# Editing an antibody Fv against a YozE SAM-like protein

The target was a YozE SAM-like domain-containing protein from Amnibacterium, possibly one domain of it.

Target sequence: MATLTFPEWLSEQQDRGDEVAAFAKEVAHLTDFPESGGKAIYDGYFETALPALRTVFERAWEEFAAHPEPSAS

Starting Fv, numbered sequentially along each chain: VH: EVKLDETGGGLVQPGRPMKLSCVASGFSFSDQAMNWVRQSPEKGLEWVAQIRSKRRGGETYYSDSVKGRFTISRDDSKSSVYLQMNNLRVEDMGIYYCTGSENSVPYWGQGTSVTVSS VL: DVVMTQTPLSLPVSLGDQASISCRSSQSQNLLFAELTIRWYLQKPGQSPKVLIYKGSKRASGVPDRFSGSGSGTDFTLKISRVEAEDLGVYFCSQDGPDPLTFGGGTKLEIK

In silico complex, binder last:
Amino acid sequence: MATLTFPEWLSEQQDRGDEVAAFAKEVAHLTDFPESGGKAIYDGYFETALPALRTVFERAWEEFAAHPEPSAS
Amino acid sequence: EVKLDETGGGLVQPGRPMKLSCVASGFSFSDQAMNWVRQSPEKGLEWVAQIRSKRRGGETYYSDSVKGRFTISRDDSKSSVYLQMNNLRVEDMGIYYCTGSENSVPYWGQGTSVTVSS
Amino acid sequence: DVVMTQTPLSLPVSLGDQASISCRSSQSQNLLFAELTIRWYLQKPGQSPKVLIYKGSKRASGVPDRFSGSGSGTDFTLKISRVEAEDLGVYFCSQDGPDPLTFGGGTKLEIK
Repeated sequence: MATLTFPEWLSEQQDRGDEVAAFAKEVAHLTDFPESGGKAIYDGYFETALPALRTVFERAWEEFAAHPEPSAS
Repeated sequence: EVKLDETGGGLVQPGRPMKLSCVASGFSFSDQAMNWVRQSPEKGLEWVAQIRSKRRGGETYYSDSVKGRFTISRDDSKSSVYLQMNNLRVEDMGIYYCTGSENSVPYWGQGTSVTVSS
Repeated sequence: DVVMTQTPLSLPVSLGDQASISCRSSQSQNLLFAELTIRWYLQKPGQSPKVLIYKGSKRASGVPDRFSGSGSGTDFTLKISRVEAEDLGVYFCSQDGPDPLTFGGGTKLEIK
């Protein structure tokens, strides 16, 4: 396992004290969230999202894309 | 293109068991949670049970009205979800649908009718 | 559990009228995500429910553009700009976010 998928990476972010952690906790409840894919797949999932949610998603994606490897592995 | 096909309904006496099946096609079944939802004139649409994908731990969840009596299960090799209903009651009668979703797009079967009567 | 409250329970209309159906959730664990969990269905007599709107506002394939969904937080609305005879039936909202999945009680759209 060289890199995580976006939902796998998100699951490791739940204990931070910021908006990305809150986003990650909410995603855990979405039983049909795409298991993998590039940004376009997740852009499609959030296509109707309000600006506040879109902003948090974009931040989370930027952090993931920069560091997709497992933490403390 | 997506199809969900429920079978196994029929007439059953109170206290007896029945097993429902649902066969899915046209989507990534093994990656998705699956649900049973029932509909009756008295209560409308009522969620019954959910099973998560194996990747999400395969966890099962039940409405309080069926806990301890109903068991949801899945067989990913057959793209199938099941509902074992034990100790059926008159209030369990209705049309049972299997449902799922992919990228927030919901899919429903045609339903199978469960009649509980002496 | 999240309770979905639909109003009105019955909506008598004339053909060509605009119709508006409201759905309110009792709470939102994920207020930020609430609208993404919202779906609207139409059930015609003798049929299973058919999805009209998902993600709060996106029309399902084949659904005419006279149907629109909107809302955020706890308040969601389905509008039909010009009711046609084929639109008659019972409309349901649902949320598929927090467990368990829950449904509104339905709104019967009927000719007055």

All structures and outcomes here were computed, and none were measured in an experiment.

## Heavy serine 53 to threonine

Heavy Ser53, in CDR-H2, only grazed target Glu35. Relative to the parent, changing it to threonine did not alter the predicted association. Threonine grazed the same residue, so its extra methyl apparently added little. The edit was not kept.

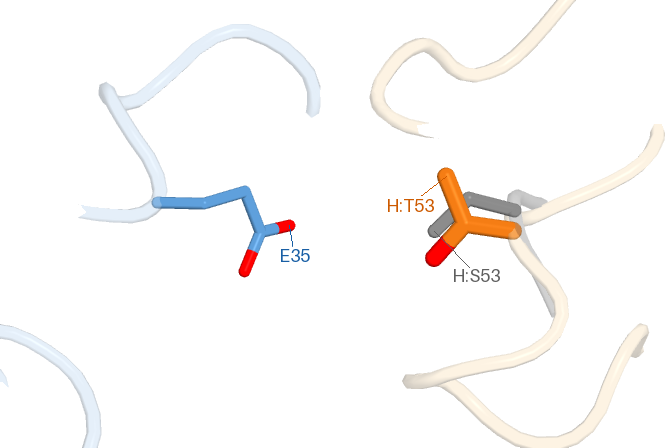
Heavy serine 53 to threonine beside target Glu35, with the old side chain gray, the new one orange and the target blue. These views use one predicted model apiece and draw its polar contacts as dashes; the discussion ignores those that don't recur across predictions.

## Heavy serine 101 to alanine, light leucine 32 to aspartate

Heavy Ser101, in CDR-H3, hydrogen-bonded to target Asp32, while light Leu32, in CDR-L1, packed against target Leu53. With alanine and aspartate in their places, predicted engagement was preserved. The alanine rested against target Asp32, and the aspartate lay against target Leu50. Both edits could have been harmless, or they could have offset each other. Neither was kept.

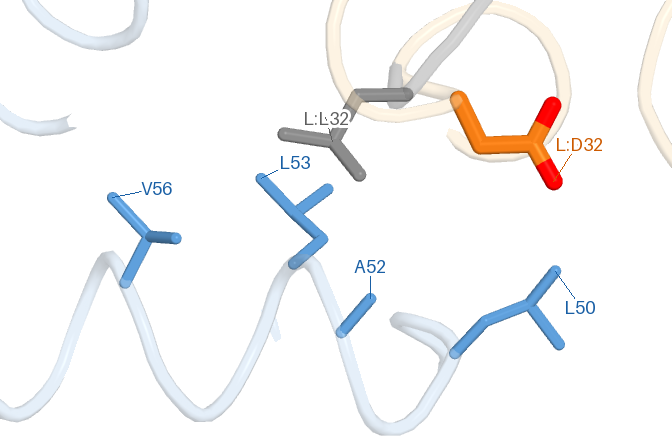
Light leucine 32 to aspartate, with target Leu50, Ala52, Leu53 and Val56.

## Light aspartate 99 to tyrosine

Light Asp99, in CDR-L3, had no consistent target contact. The tyrosine variant's modelled engagement was about the same as the parent's. The ring only brushed target Thr31. Heavy Ser53 gained a hydrogen bond to target Glu35, but heavy Ser101 and Ser104 lost theirs to target Asp32, so gains and losses may have cancelled. The parent stayed.

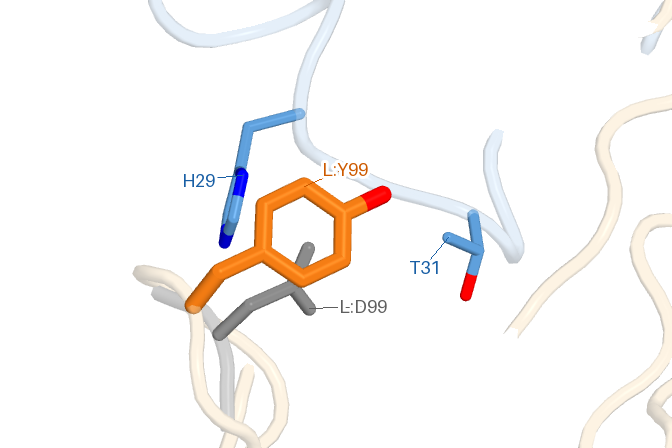
Light aspartate 99 to tyrosine, with target His29 and Thr31.

## Heavy serine 101 to leucine

This design exchanged heavy Ser101, the hydrogen-bond partner of target Asp32, for leucine. The predicted interaction gained strength over the parent. Leucine packed against target Asp32, and heavy Ser104 now hydrogen-bonded to that residue through its side chain instead of its backbone. Leucine probably supplied useful contact surface while its neighbor met the carboxylate's polar needs. This became the parent.

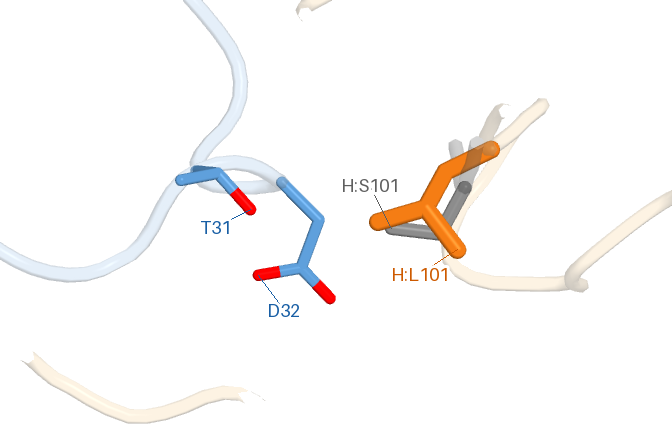
Heavy serine 101 to leucine, with target Thr31 and Asp32.

## Light serine 57 to glycine

Light Ser57, in CDR-L2, made marginal contact with target Thr48. Per the model, glycine here probably impaired recognition. It had no consistent target contact, and neighboring light Lys58 stopped packing against target Thr48. Glycine's flexibility may have loosened the loop. Serine stayed.

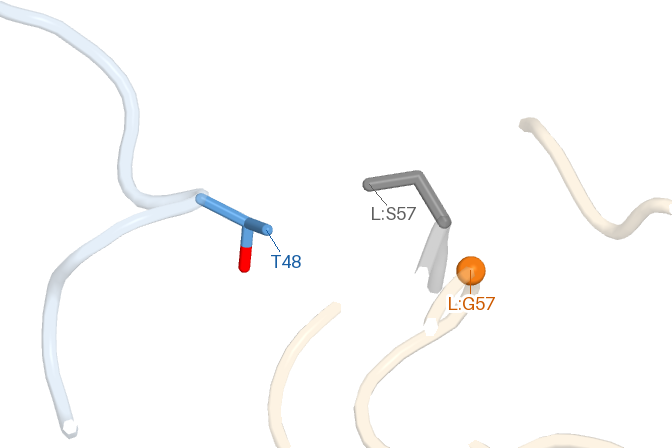
Light serine 57 to glycine, with target Thr48.

## Light threonine 37 to isoleucine

Light Thr37, in CDR-L1, just reached target Leu30. Changing it to isoleucine strengthened the predicted association relative to the parent. Isoleucine's own contact was equally faint, but light Leu31 now packed against target Glu26, and light Leu32 against target Ala22 and Phe23. The benefit was probably indirect, with a branched nonpolar side chain settling the loop against that helix. The edit was carried forward.

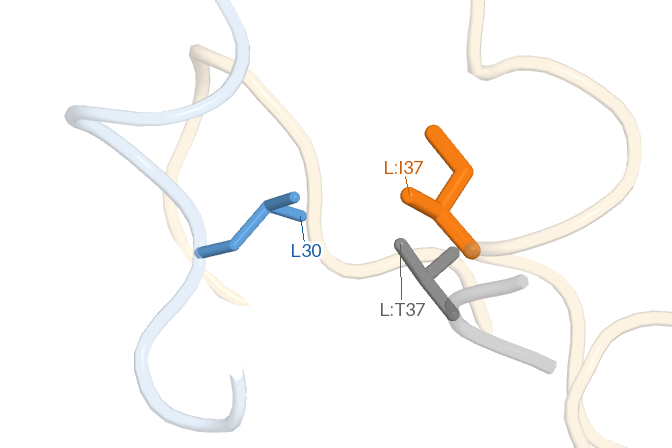
Light threonine 37 to isoleucine, with target Leu30.

## Heavy leucine 101 to asparagine

Heavy Leu101 lay against target Asp32. With asparagine there, engagement was predicted to be severely impaired. Asparagine still packed against that aspartate, but heavy Arg52 lost target Thr31, and light Leu31 and Leu32 lost some of their new contacts. Covering an amide without giving it a hydrogen bond may have been costly. Leucine stayed.

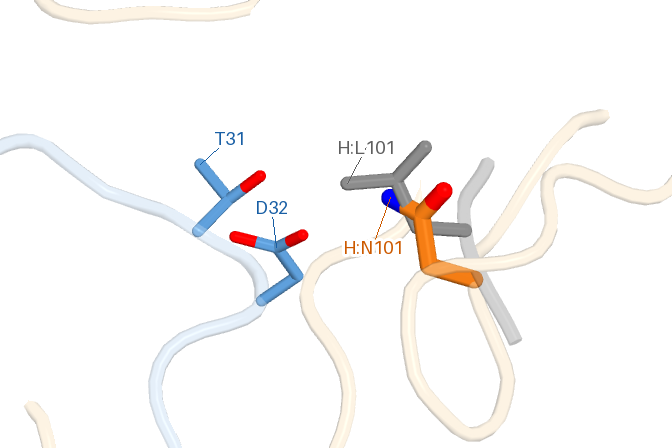
Heavy leucine 101 to asparagine, with target Thr31 and Asp32.

## Light leucine 32 to isoleucine

Light Leu32 packed against target Ala22, Phe23 and Val56, and its backbone hydrogen-bonded to target Glu26. Modelled engagement by the isoleucine variant waned. Isoleucine met target Leu53 instead, and light Leu31 came away from target Glu26. Branching nearer the backbone probably suited this loop arrangement poorly. Aspartate's earlier tolerance came in a paired edit, before leucine had these contacts. The edit was dropped.

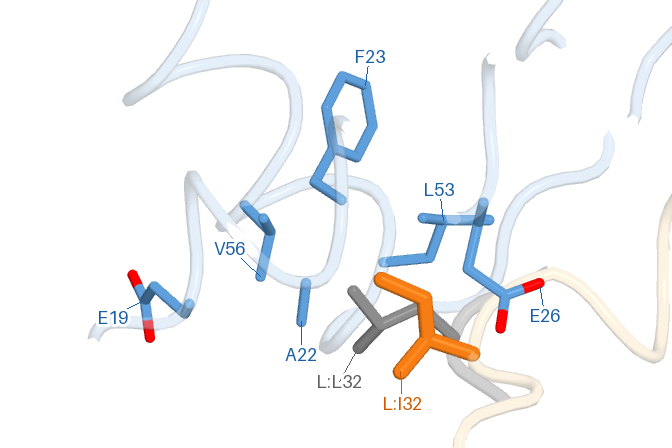
Light leucine 32 to isoleucine, with target Glu19, Ala22, Phe23, Glu26, Leu53 and Val56.

## Light glycine 97 to leucine

Light Gly97, in CDR-L3, skimmed target His29. With leucine there, the predicted interaction lost strength against the parent. Leucine packed against target His29 and Leu30, but light Pro98 lost its contact with that histidine. The added bulk may have displaced the proline or strained a turn that suited glycine. Glycine stayed.

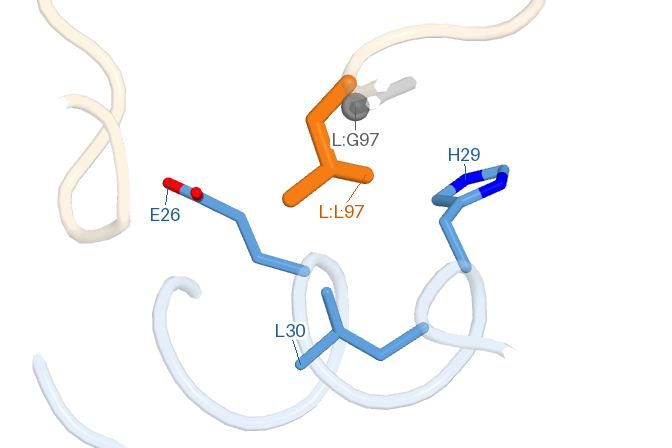
Light glycine 97 to leucine, with target Glu26, His29 and Leu30.

## Light phenylalanine 33 to aspartate, light glutamate 35 to aspartate

Light Phe33 nestled among target Phe23, Glu26, Val27, Leu30, Phe46 and Leu53, with a backbone hydrogen bond to Glu26. Light Glu35 lay against target Leu50 and hydrogen-bonded to its backbone. Per the model, changing both to aspartate probably impaired recognition severely.

Light Asp33 touched only target Leu50, and light Asp35 had no consistent contact. A short, charged side chain is a poor substitute for a ring in a mostly hydrophobic pocket, though this design alone could not separate the edits. Both were dropped.

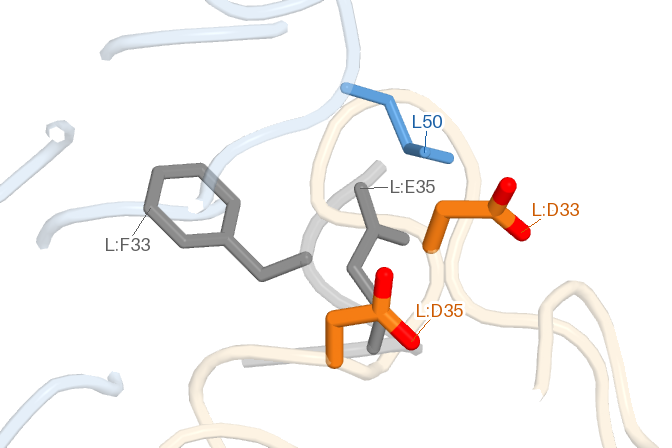
Light phenylalanine 33 to aspartate and glutamate 35 to aspartate near target Leu50, with the old binder laid onto the new pose.

## Light leucine 31 to alanine, light proline 98 to leucine

Light Leu31 rested on target Glu26, and light Pro98 on target His29. Relative to the parent, substituting alanine and leucine, respectively, weakened the predicted association. Alanine hardly reached target Glu26, and the new leucine made no consistent contact. Lost packing at either site could have been responsible, despite a new salt bridge between light Lys55 and target Glu47. Neither edit was kept.

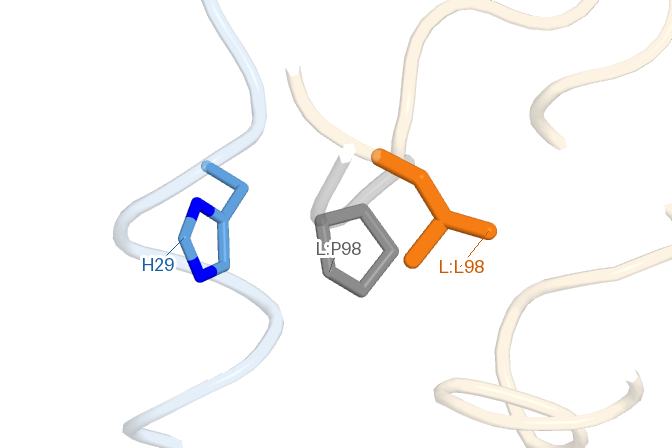
Light proline 98 to leucine, with target His29.

## Heavy arginine 55 to serine, light leucine 36 to glutamine

Heavy Arg55 formed a salt bridge with target Glu35, and light Leu36 packed against target Phe46, Thr48 and Leu53. With serine and glutamine in their places, predicted engagement was enhanced.

Heavy Ser55 hydrogen-bonded to target Glu35. Light Gln36 hydrogen-bonded to target Thr48 while packing against target Ala49 and Leu53. Glutamine may have suited this partly polar rim, and serine may have held the glutamate with less flexibility to lose, but neither edit was tested alone. Both entered the parent.

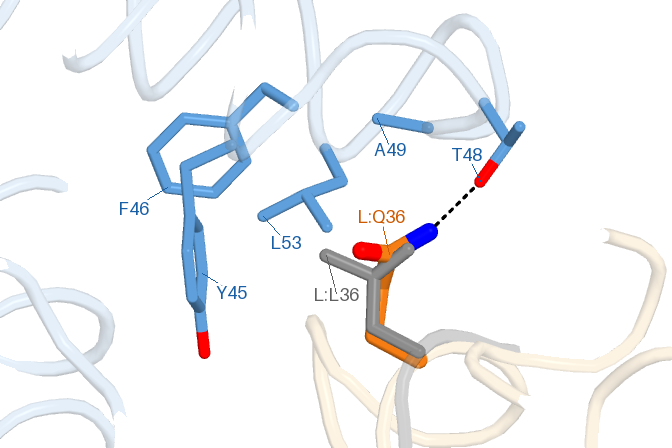
Light leucine 36 to glutamine, with target Tyr45, Phe46, Thr48, Ala49 and Leu53.

## Heavy leucine 101 to arginine

Heavy Leu101 still sat against target Asp32 in the new parent. Modelled engagement by the arginine variant waned sharply. Arginine packed against target Asp32 and hydrogen-bonded to target Thr31, while light Arg39 gained a salt bridge to the aspartate. These contacts did not explain the drop, although fitting a long, charged side chain here may have been costly. Leucine stayed.

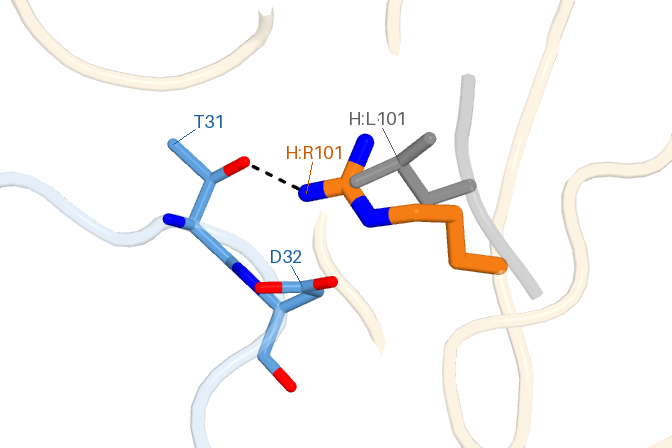
Heavy leucine 101 to arginine, with target Thr31 and Asp32.

## Light isoleucine 37 to histidine

Light Ile37 was only lightly in contact with target Leu30. With histidine there, the predicted interaction lost a great deal of strength against the parent. Histidine brushed target Glu26 and Leu30. Light Leu31 lost target Glu26, and light Leu32 shifted from target Ala22 toward Ala52 and Leu53, losing its backbone hydrogen bond. The polar ring probably undid the loop arrangement that isoleucine supported. Isoleucine stayed.

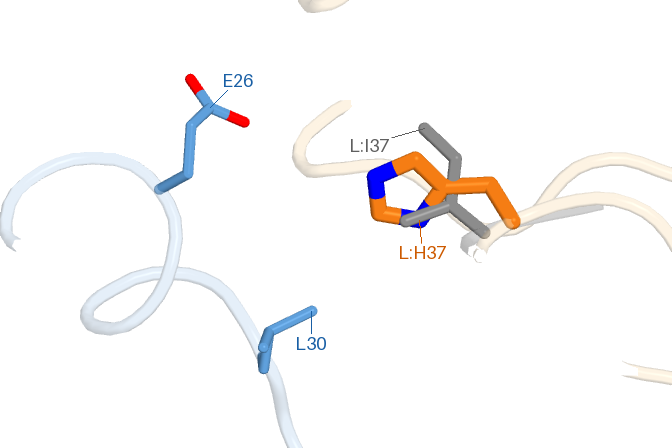
Light isoleucine 37 to histidine, with target Glu26 and Leu30.

## Light leucine 31 to phenylalanine, light glycine 97 to histidine

Light Leu31 packed against target Glu26, while light Gly97 grazed target His29. Per the model, introducing phenylalanine and histidine, respectively, probably impaired recognition greatly. Phenylalanine found no consistent contact. Histidine hydrogen-bonded to target Glu26 and packed against it and target His29, but light Leu32 lost target Ala22, Phe23 and its bond to Glu26. Either ring could have pushed CDR-L1 out of place. Both edits were dropped.

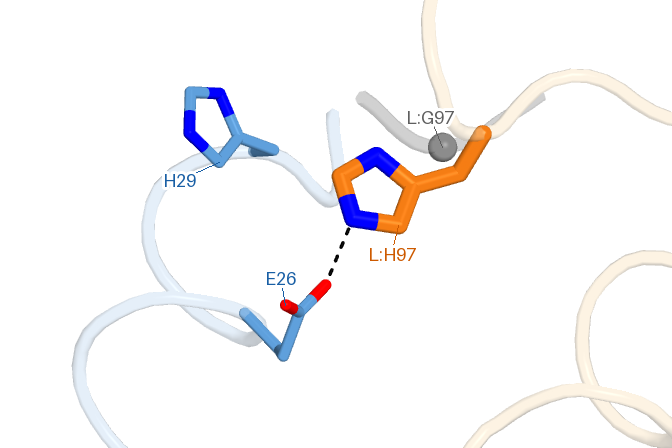
Light glycine 97 to histidine, with target Glu26 and His29.

## Light glutamate 35 to aspartate

Light Glu35 lay against target Leu50. Relative to the parent, shortening it to aspartate did not alter the predicted association. Aspartate kept that contact, and light Gln36 gained a hydrogen bond to the backbone of target Thr48. This tolerance suggested that losing light Phe33 drove the earlier double-aspartate result, although the parents differed. The edit was not kept.

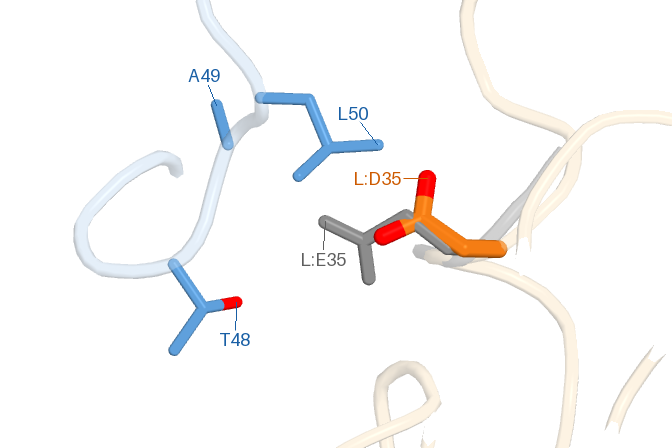
Light glutamate 35 to aspartate, with target Thr48, Ala49 and Leu50.

## The resulting design

The best design carried heavy serine 101 to leucine, heavy arginine 55 to serine, light threonine 37 to isoleucine and light leucine 36 to glutamine. It was predicted to bind far better than the starting Fv, with a confidently modelled interface.

Final sequence: VH: EVKLDETGGGLVQPGRPMKLSCVASGFSFSDQAMNWVRQSPEKGLEWVAQIRSKSRGGETYYSDSVKGRFTISRDDSKSSVYLQMNNLRVEDMGIYYCTGLENSVPYWGQGTSVTVSS VL: DVVMTQTPLSLPVSLGDQASISCRSSQSQNLLFAEQIIRWYLQKPGQSPKVLIYKGSKRASGVPDRFSGSGSGTDFTLKISRVEAEDLGVYFCSQDGPDPLTFGGGTKLEIK

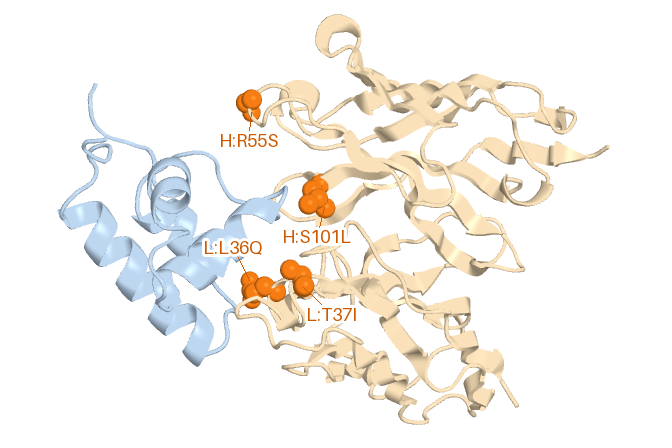
The whole final complex, with the target pale blue, the binder pale orange and side chains that differ from the start as orange spheres.

## What this target wants from a binder

The predictions favored a hydrophobic CDR-L1 against the target's helices. Light Phe33 filled the pocket around target Phe23, Val27, Leu30, Phe46 and Leu53, with light Leu32 and Leu31 packing alongside. Isoleucine at light 37 appeared to support this arrangement despite scarcely touching the target.

At target Asp32, the predictions favored leucine at heavy 101, with heavy Ser104 supplying the hydrogen bond. Polar groups served the edges: heavy Ser55 and Arg56 met target Glu35, light Gln36 met target Thr48, and light Lys58 paired with target Glu47. Near target His29, the compact light Gly97 and Pro98 were preferred.

The predictions argued against asparagine or arginine at heavy 101, histidine at light 37, isoleucine at light 32, glycine at light 57, bulk at light 97 and, probably, aspartate at light 33. New contacts were a poor guide on their own, especially when an edit cost neighboring residues their packing.